Minibinder design against a class I SAM-dependent methyltransferase

The target was a class I SAM-dependent methyltransferase from Pseudomonadota, possibly one domain of a larger protein.

Target sequence: MGTTAADFWRHNTDLRDITPRGERFPEVGLFDVLRSACQGVVFDFGCGDGRLSPAFDPDRYFGFDINATALKVARVTNPKHRYVTQWLPADTWLAWTVLLHVPDDELPAVLDGANRYSRIVVGEVMGRRWRREGEPPVFNREPEEYEAMFERPVMRMQVPYPRYGCDLTVLVFD

The starting design was a helical minibinder of 65 residues: MRRRREEIDELLEELEAFLEEEGVPEEQEEAFLEAVAEAESEAEGRFILRKIMSRVRARNRRRRQ

Predicted structure:
Amino acid sequence: MGTTAADFWRHNTDLRDITPRGERFPEVGLFDVLRSACQGVVFDFGCGDGRLSPAFDPDRYFGFDINATALKVARVTNPKHRYVTQWLPADTWLAWTVLLHVPDDELPAVLDGANRYSRIVVGEVMGRRWRREGEPPVFNREPEEYEAMFERPVMRMQVPYPRYGCDLTVLVFD
Amino acid sequence: MRRRREEIDELLEELEAFLEEEGVPEEQEEAFLEAVAEAESEAEGRFILRKIMSRVRARNRRRRQ
Repeated sequence: MGTTAADFWRHNTDLRDITPRGERFPEVGLFDVLRSACQGVVFDFGCGDGRLSPAFDPDRYFGFDINATALKVARVTNPKHRYVTQWLPADTWLAWTVLLHVPDDELPAVLDGANRYSRIVVGEVMGRRWRREGEPPVFNREPEEYEAMFERPVMRMQVPYPRYGCDLTVLVFD
Repeated sequence: MRRRREEIDELLEELEAFLEEEGVPEEQEEAFLEAVAEAESEAEGRFILRKIMSRVRARNRRRRQ
């Protein structure tokens, strides 16, 4: 029994809101990428304050986060969208800038859960060179590490993230 | 309790001024203020406040584009 990925997220959300950058997602085409990659009903794993919720119709979206305070914000800012505290069945499991915060010893349990979904979408800065200690720590992985754990057909995409001088890697598993 | 109340009142005043400046509709304003008012501590209230302000600024930027 170890600390779950959910417990890790609780600690990180108390530090900083990194996602004011969410308001620039449409500027770089992110919402179009998300709508294209995510099919059917979307389960937004680690939704935070609902930064990605506006990309999706409310009736085809569930946001999940262990941080109750973040969900309070999500609900009041996106009152038509639904937010839950338990995993739910859906067509797409989406983790956007989430898995890099999950330590190596907790990751397999999270991915075992995600592997039950018909489609999995992971987006974040990938590559071990991006790892750093501090607050919050990040555990960036090579795309190949995620691909090896799912054993499913995968498509890779790169989304420019010029604000930070890098790309986000998007992996779509079927 | 009384100290938490005074601190929360200050956050509510700050949020109310921000929401008026940003032109947030009354229905949304009431919900935002209630979320901060129900905070269990000044730290939680401030966190909620900062998140709401960030989200409102983001929404208003998108509308202007």

The site centred on the target helix bearing T69, A70, K72, V73, V76 and T77, with loop residues T13 and D49 nearby. The binder faced it with its second and third helices. All structures here, and all gains and losses in binding, were computational estimates rather than measurements. Each design was made from, and compared with, the best so far, called the working design.

F32S/F47L, applied to the starting design, yielded a looser predicted binder. On the binder, F32 had covered target V76 and T77, while F47 lay against target T13, T69 and A70. The variant could not be placed reliably, perhaps because it gave up both aromatic rings.

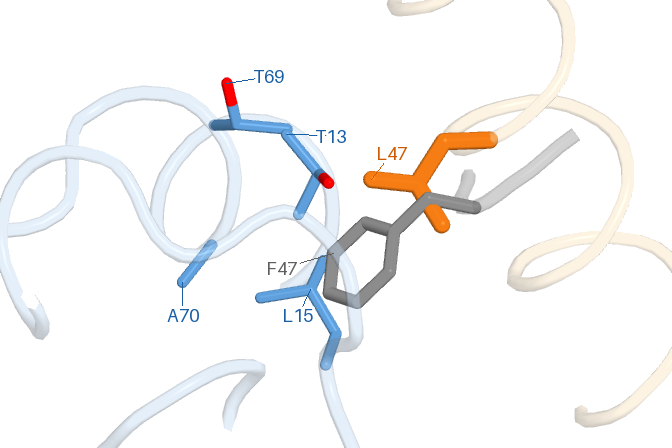
F47L with target T13, L15, T69 and A70, showing the old side chain in gray, the new in orange and the target's residues in blue. The close-ups each come from a single predicted structure, whose polar contacts are dashed; a bond that most other predictions lack is treated as absent in the text.

F32Y/A35G lowered predicted binding. Both positions, on the second helix, had touched target V76. Tyrosine adds a polar hydroxyl, while glycine removes a methyl group and can loosen a helix. With no dependable model of the complex, neither could be singled out.

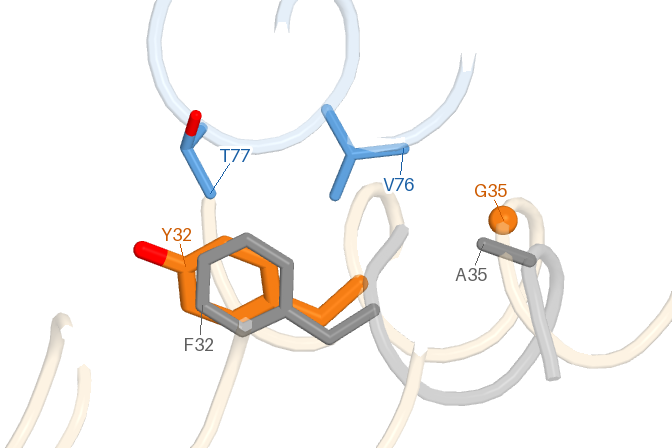
F32Y and A35G with target V76 and T77.

The E44L/Q65A design was predicted to bind more weakly. Binder E44 had hydrogen-bonded to target T69 and formed a salt bridge with target K72, whereas the terminal Q65 had no lasting contact. Leucine can make neither bond, a plausible cause, although the variant's position was uncertain.

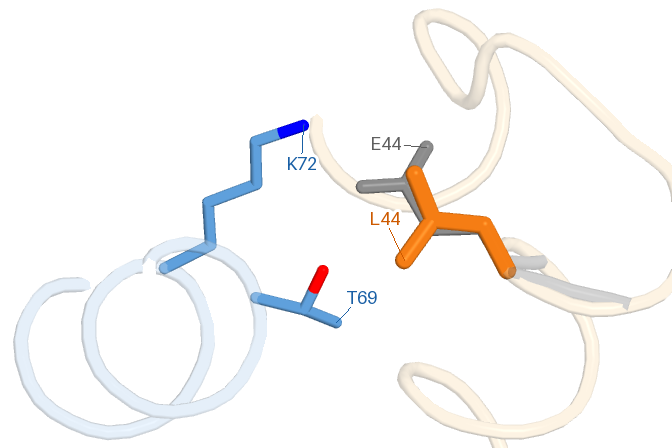
E44L, laid onto the earlier design's pose, with target T69 and K72.

Relative to the working design, F47E/R62Q made the modelled interaction weaker. It replaced the ring against target T13, T69 and A70 with a carboxylate, which is costly to bury. Binder R62 had only grazed target G22 and E23. No convincing binding mode emerged.

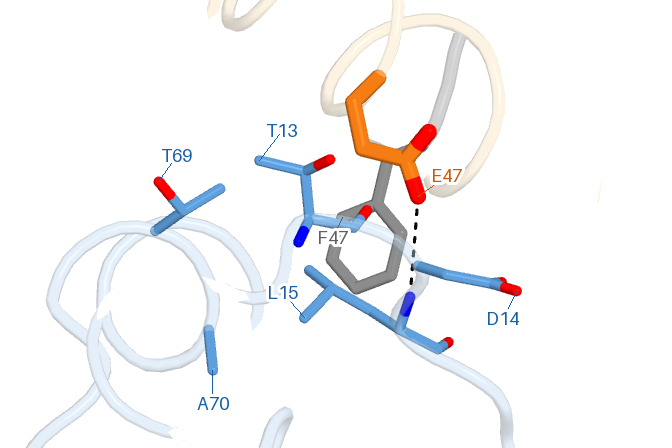
F47E with target T13, D14, L15, T69 and A70.

F47Y/R62Y yielded a much tighter predicted binder and became the working design. Binder Y47 kept the phenylalanine's partners and also reached target L15 and V73, while Y62 settled against target P26. Binder R55 and R59 gained hydrogen bonds to target T77 and N78, respectively. A ring with a polar tip may suit the partly polar surface around position 47, but the two tyrosines were not tested separately.

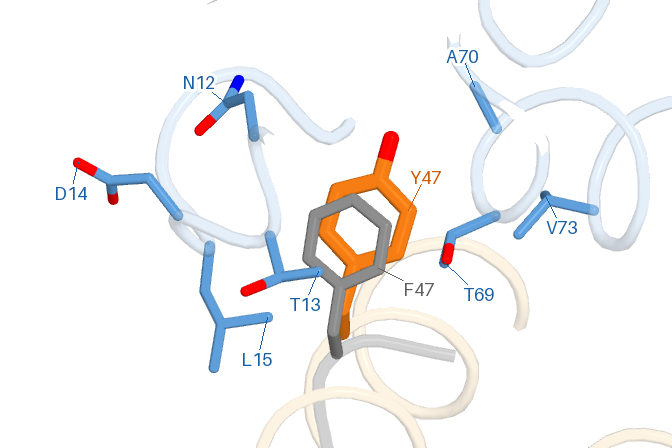
F47Y with target N12, T13, D14, L15, T69, A70 and V73.

K51S raised predicted binding sharply and was carried forward. Serine touched target V73, as lysine had, but its neighbours rearranged. Binder R55 came to rest against target D49 and R51, and binder R61 hydrogen-bonded to the backbone of target E23. Binder R55 lost hydrogen bonds to target T77 and the D49 backbone, and binder R59 lost one to the T77 backbone. The shorter side chain may have let the third helix seat better.

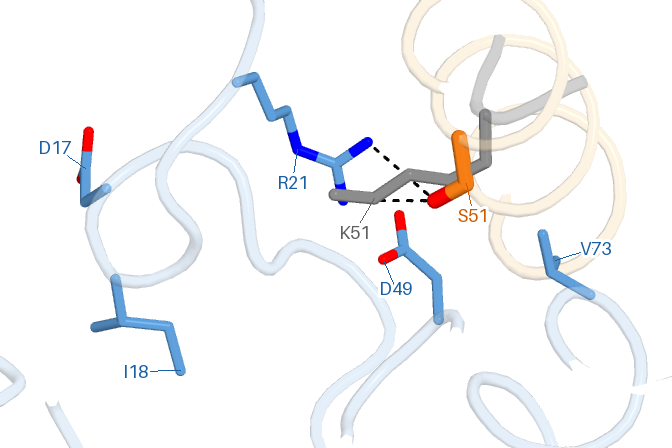
K51S with target D17, I18, R21, D49 and V73.

The I48A design was predicted to bind far more weakly. Isoleucine, on the third helix, had lain against target T69 and V73, whereas alanine only brushed V73. This single mutation suggested that close nonpolar packing here mattered greatly.

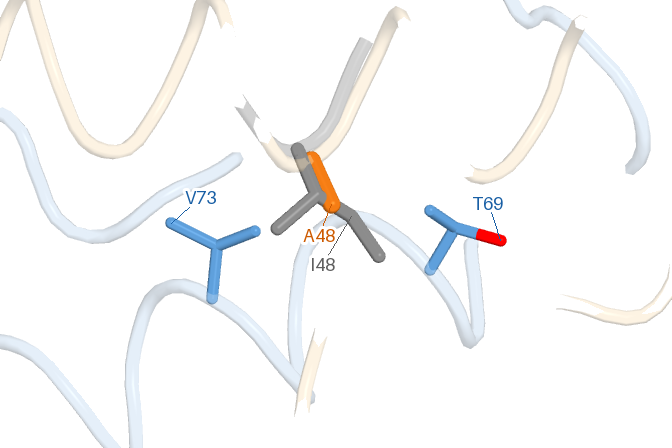
I48A with target T69 and V73.

Compared with the working design, I48Y/R61N made the computed interaction much weaker. Binder N61 preserved the hydrogen bond to the target E23 backbone, and Y48 touched target T69, K72 and V73. However, binder E44 lost its hold on target T69 and K72, and binder E38 took over the salt bridge. The large ring probably crowded E44 out.

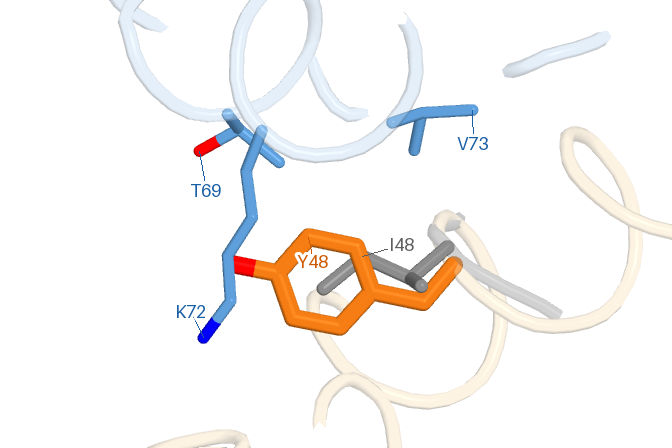
I48Y with target T69, K72 and V73.

Y47F/S51L yielded a far looser predicted binder. The ring at 47 lost target A70 and picked up target D14 and I18, while leucine spread beyond target V73 to L15, I18 and D49. Binder R61 lost its bond to target E23. The added contacts did not help, and either the missing hydroxyl or renewed bulk at 51 could have been responsible.

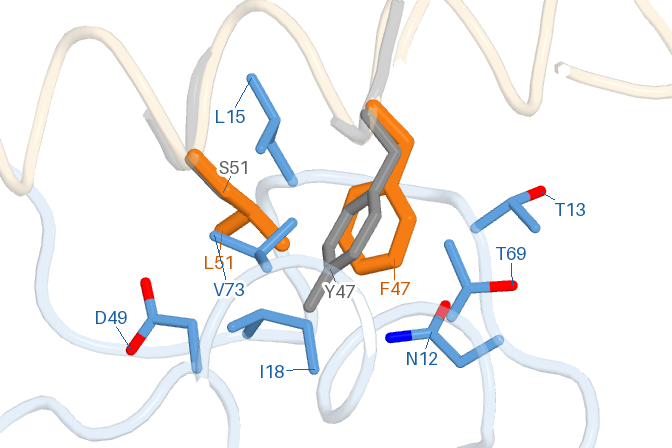
Y47F and S51L with target N12, T13, L15, I18, D49, T69 and V73.

E44N/R55K lowered predicted binding. Asparagine still touched target T69, but without the hydrogen bond or the salt bridge to target K72. Lysine exchanged arginine's salt bridge to target D49 for a backbone hydrogen bond, and touched target V73 instead of R51. Binder A43 gained packing against target T13, which apparently did not offset the lost charge pairs.

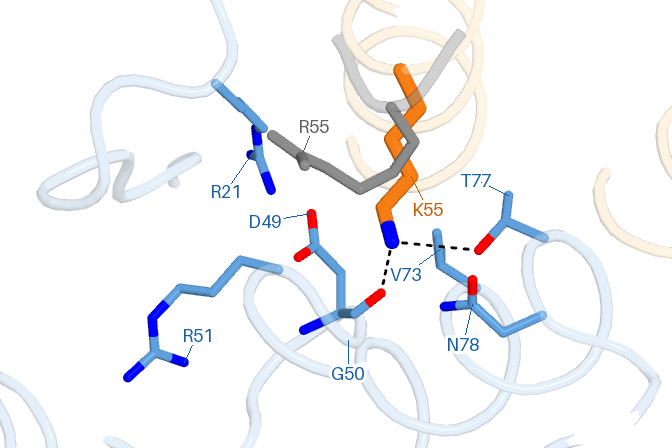
R55K with target R21, D49, G50, R51, V73, T77 and N78.

The A43L/E44F design was expected to bind far more weakly. Binder A43 had only skimmed target T13, and E44 had supplied the polar bonds to target T69 and K72. The bulky nonpolar replacements left no trustworthy placement, so crowding and lost bonding were both possible causes.

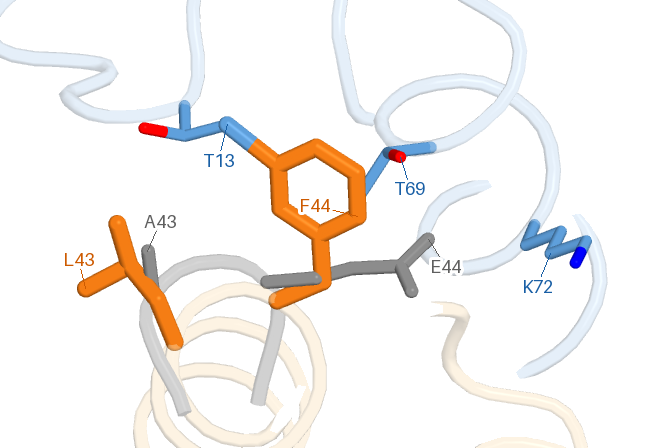
E44F and A43L with target T13, T69 and K72.

Y47I/R55F made the predicted interaction much weaker than the working design's. Isoleucine retained target T13 and T69 but not L15 or A70. Phenylalanine touched only target T77 and could not pair with target D49. The binder shifted, bringing its E44 against target K72 but breaking the bond from its R61 to target E23.

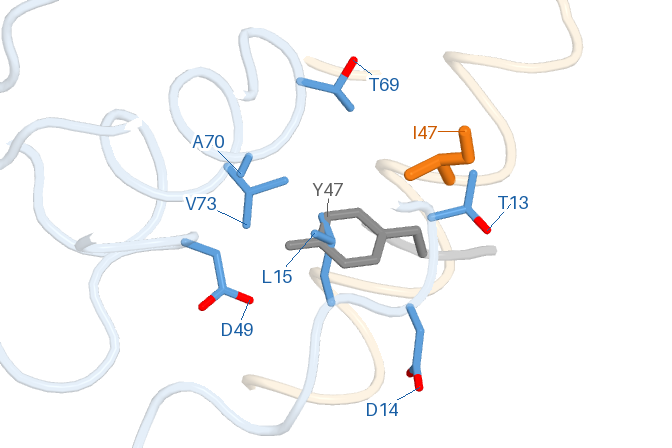
Y47I with target T13, D14, L15, D49, T69, A70 and V73.

F32G/R55M yielded a much looser computed binder. Glycine removed the ring over target V76 and T77, and methionine removed the charge that paired with target D49. Either might have been costly, but the complex was too uncertain to say which.

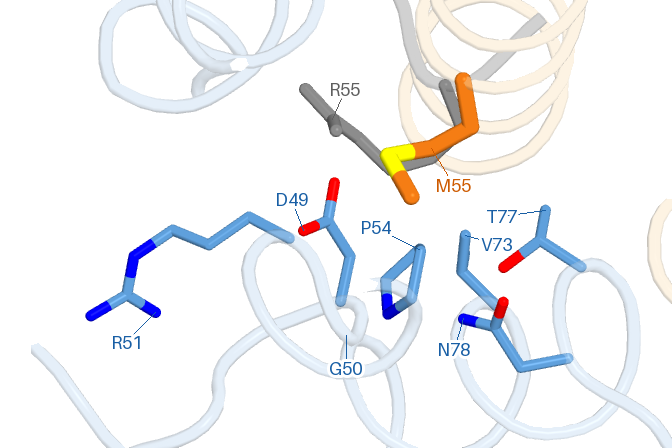
R55M with target D49, G50, R51, P54, V73, T77 and N78.

E44S/Y47Q reduced predicted binding steeply. Serine, probably too short, made no persistent contact, and glutamine kept only target T13 among the tyrosine's partners. The binder moved, its E38 paired with target K72, and its R61 released target E23. Polar groups alone did not seem to replace the acid and the ring.

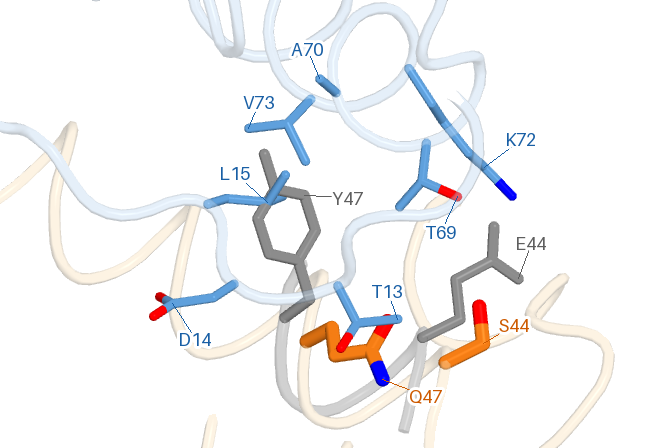
Y47Q and E44S with target T13, D14, L15, T69, A70, K72 and V73.

The I52F design was predicted to bind far more weakly. Isoleucine had rested on target V76, and phenylalanine gave no reliable docking arrangement. Since both are nonpolar, size or shape was the likely problem.

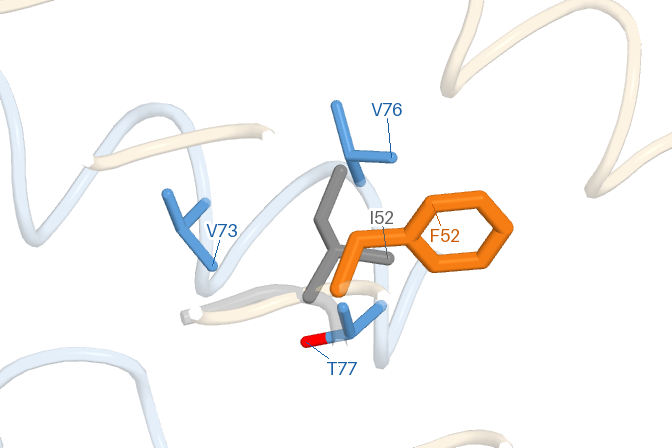
I52F with target V73, V76 and T77.

Relative to the working design, A35V/R61A made the modelled interaction stronger, and both mutations were kept. Valine stayed against target V76 with more nonpolar surface, while A61 gave up the hydrogen bond to the target E23 backbone. Better packing at 35 was a plausible explanation, though neither mutation was tried alone.

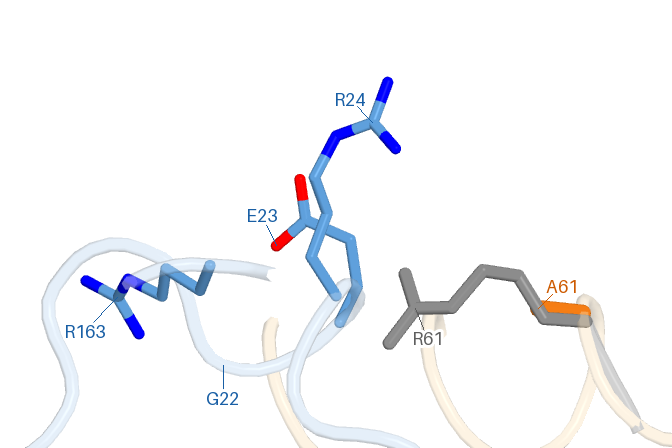
R61A with target G22, E23, R24 and R163.

That design was the best overall. It carried A35V/F47Y/K51S/R61A/R62Y and was predicted to bind far better than the start, with a confidently modelled interface.

Final sequence: MRRRREEIDELLEELEAFLEEEGVPEEQEEAFLEVVAEAESEAEGRYILRSIMSRVRARNAYRRQ

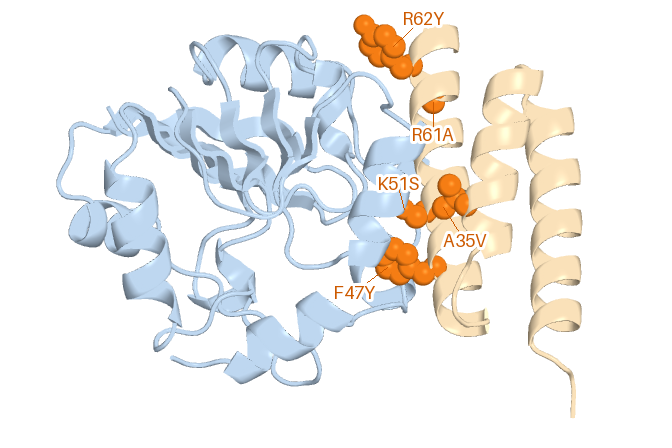
The final complex, with the target pale blue, the binder pale orange and side chains that differ from the start as orange spheres.

The predictions favored fitted nonpolar cover along the target helix: binder I48 against target T69 and V73, binder F32 over target V76 and T77, and binder V35 beside V76. They also favored binder Y47 spanning target N12 through L15, T69 and A70, and a small serine at 51, which hydrogen-bonded to target D49 in the final model. Charge pairs flanked this core, binder E44 with target K72 and binder R55 with target D49. At the edge, binder R50 and R57 touched target L15 and E23, respectively, while the bond from binder R61 appeared dispensable.

The clearest things to avoid, each shown by a single mutation, were alanine at binder position 48, phenylalanine at 52 and lysine at 51. Designs that replaced F32, E44 or R55, put a non-aromatic residue at 47, or enlarged 48 to tyrosine were also all predicted to bind worse, though each of those changes came paired with another.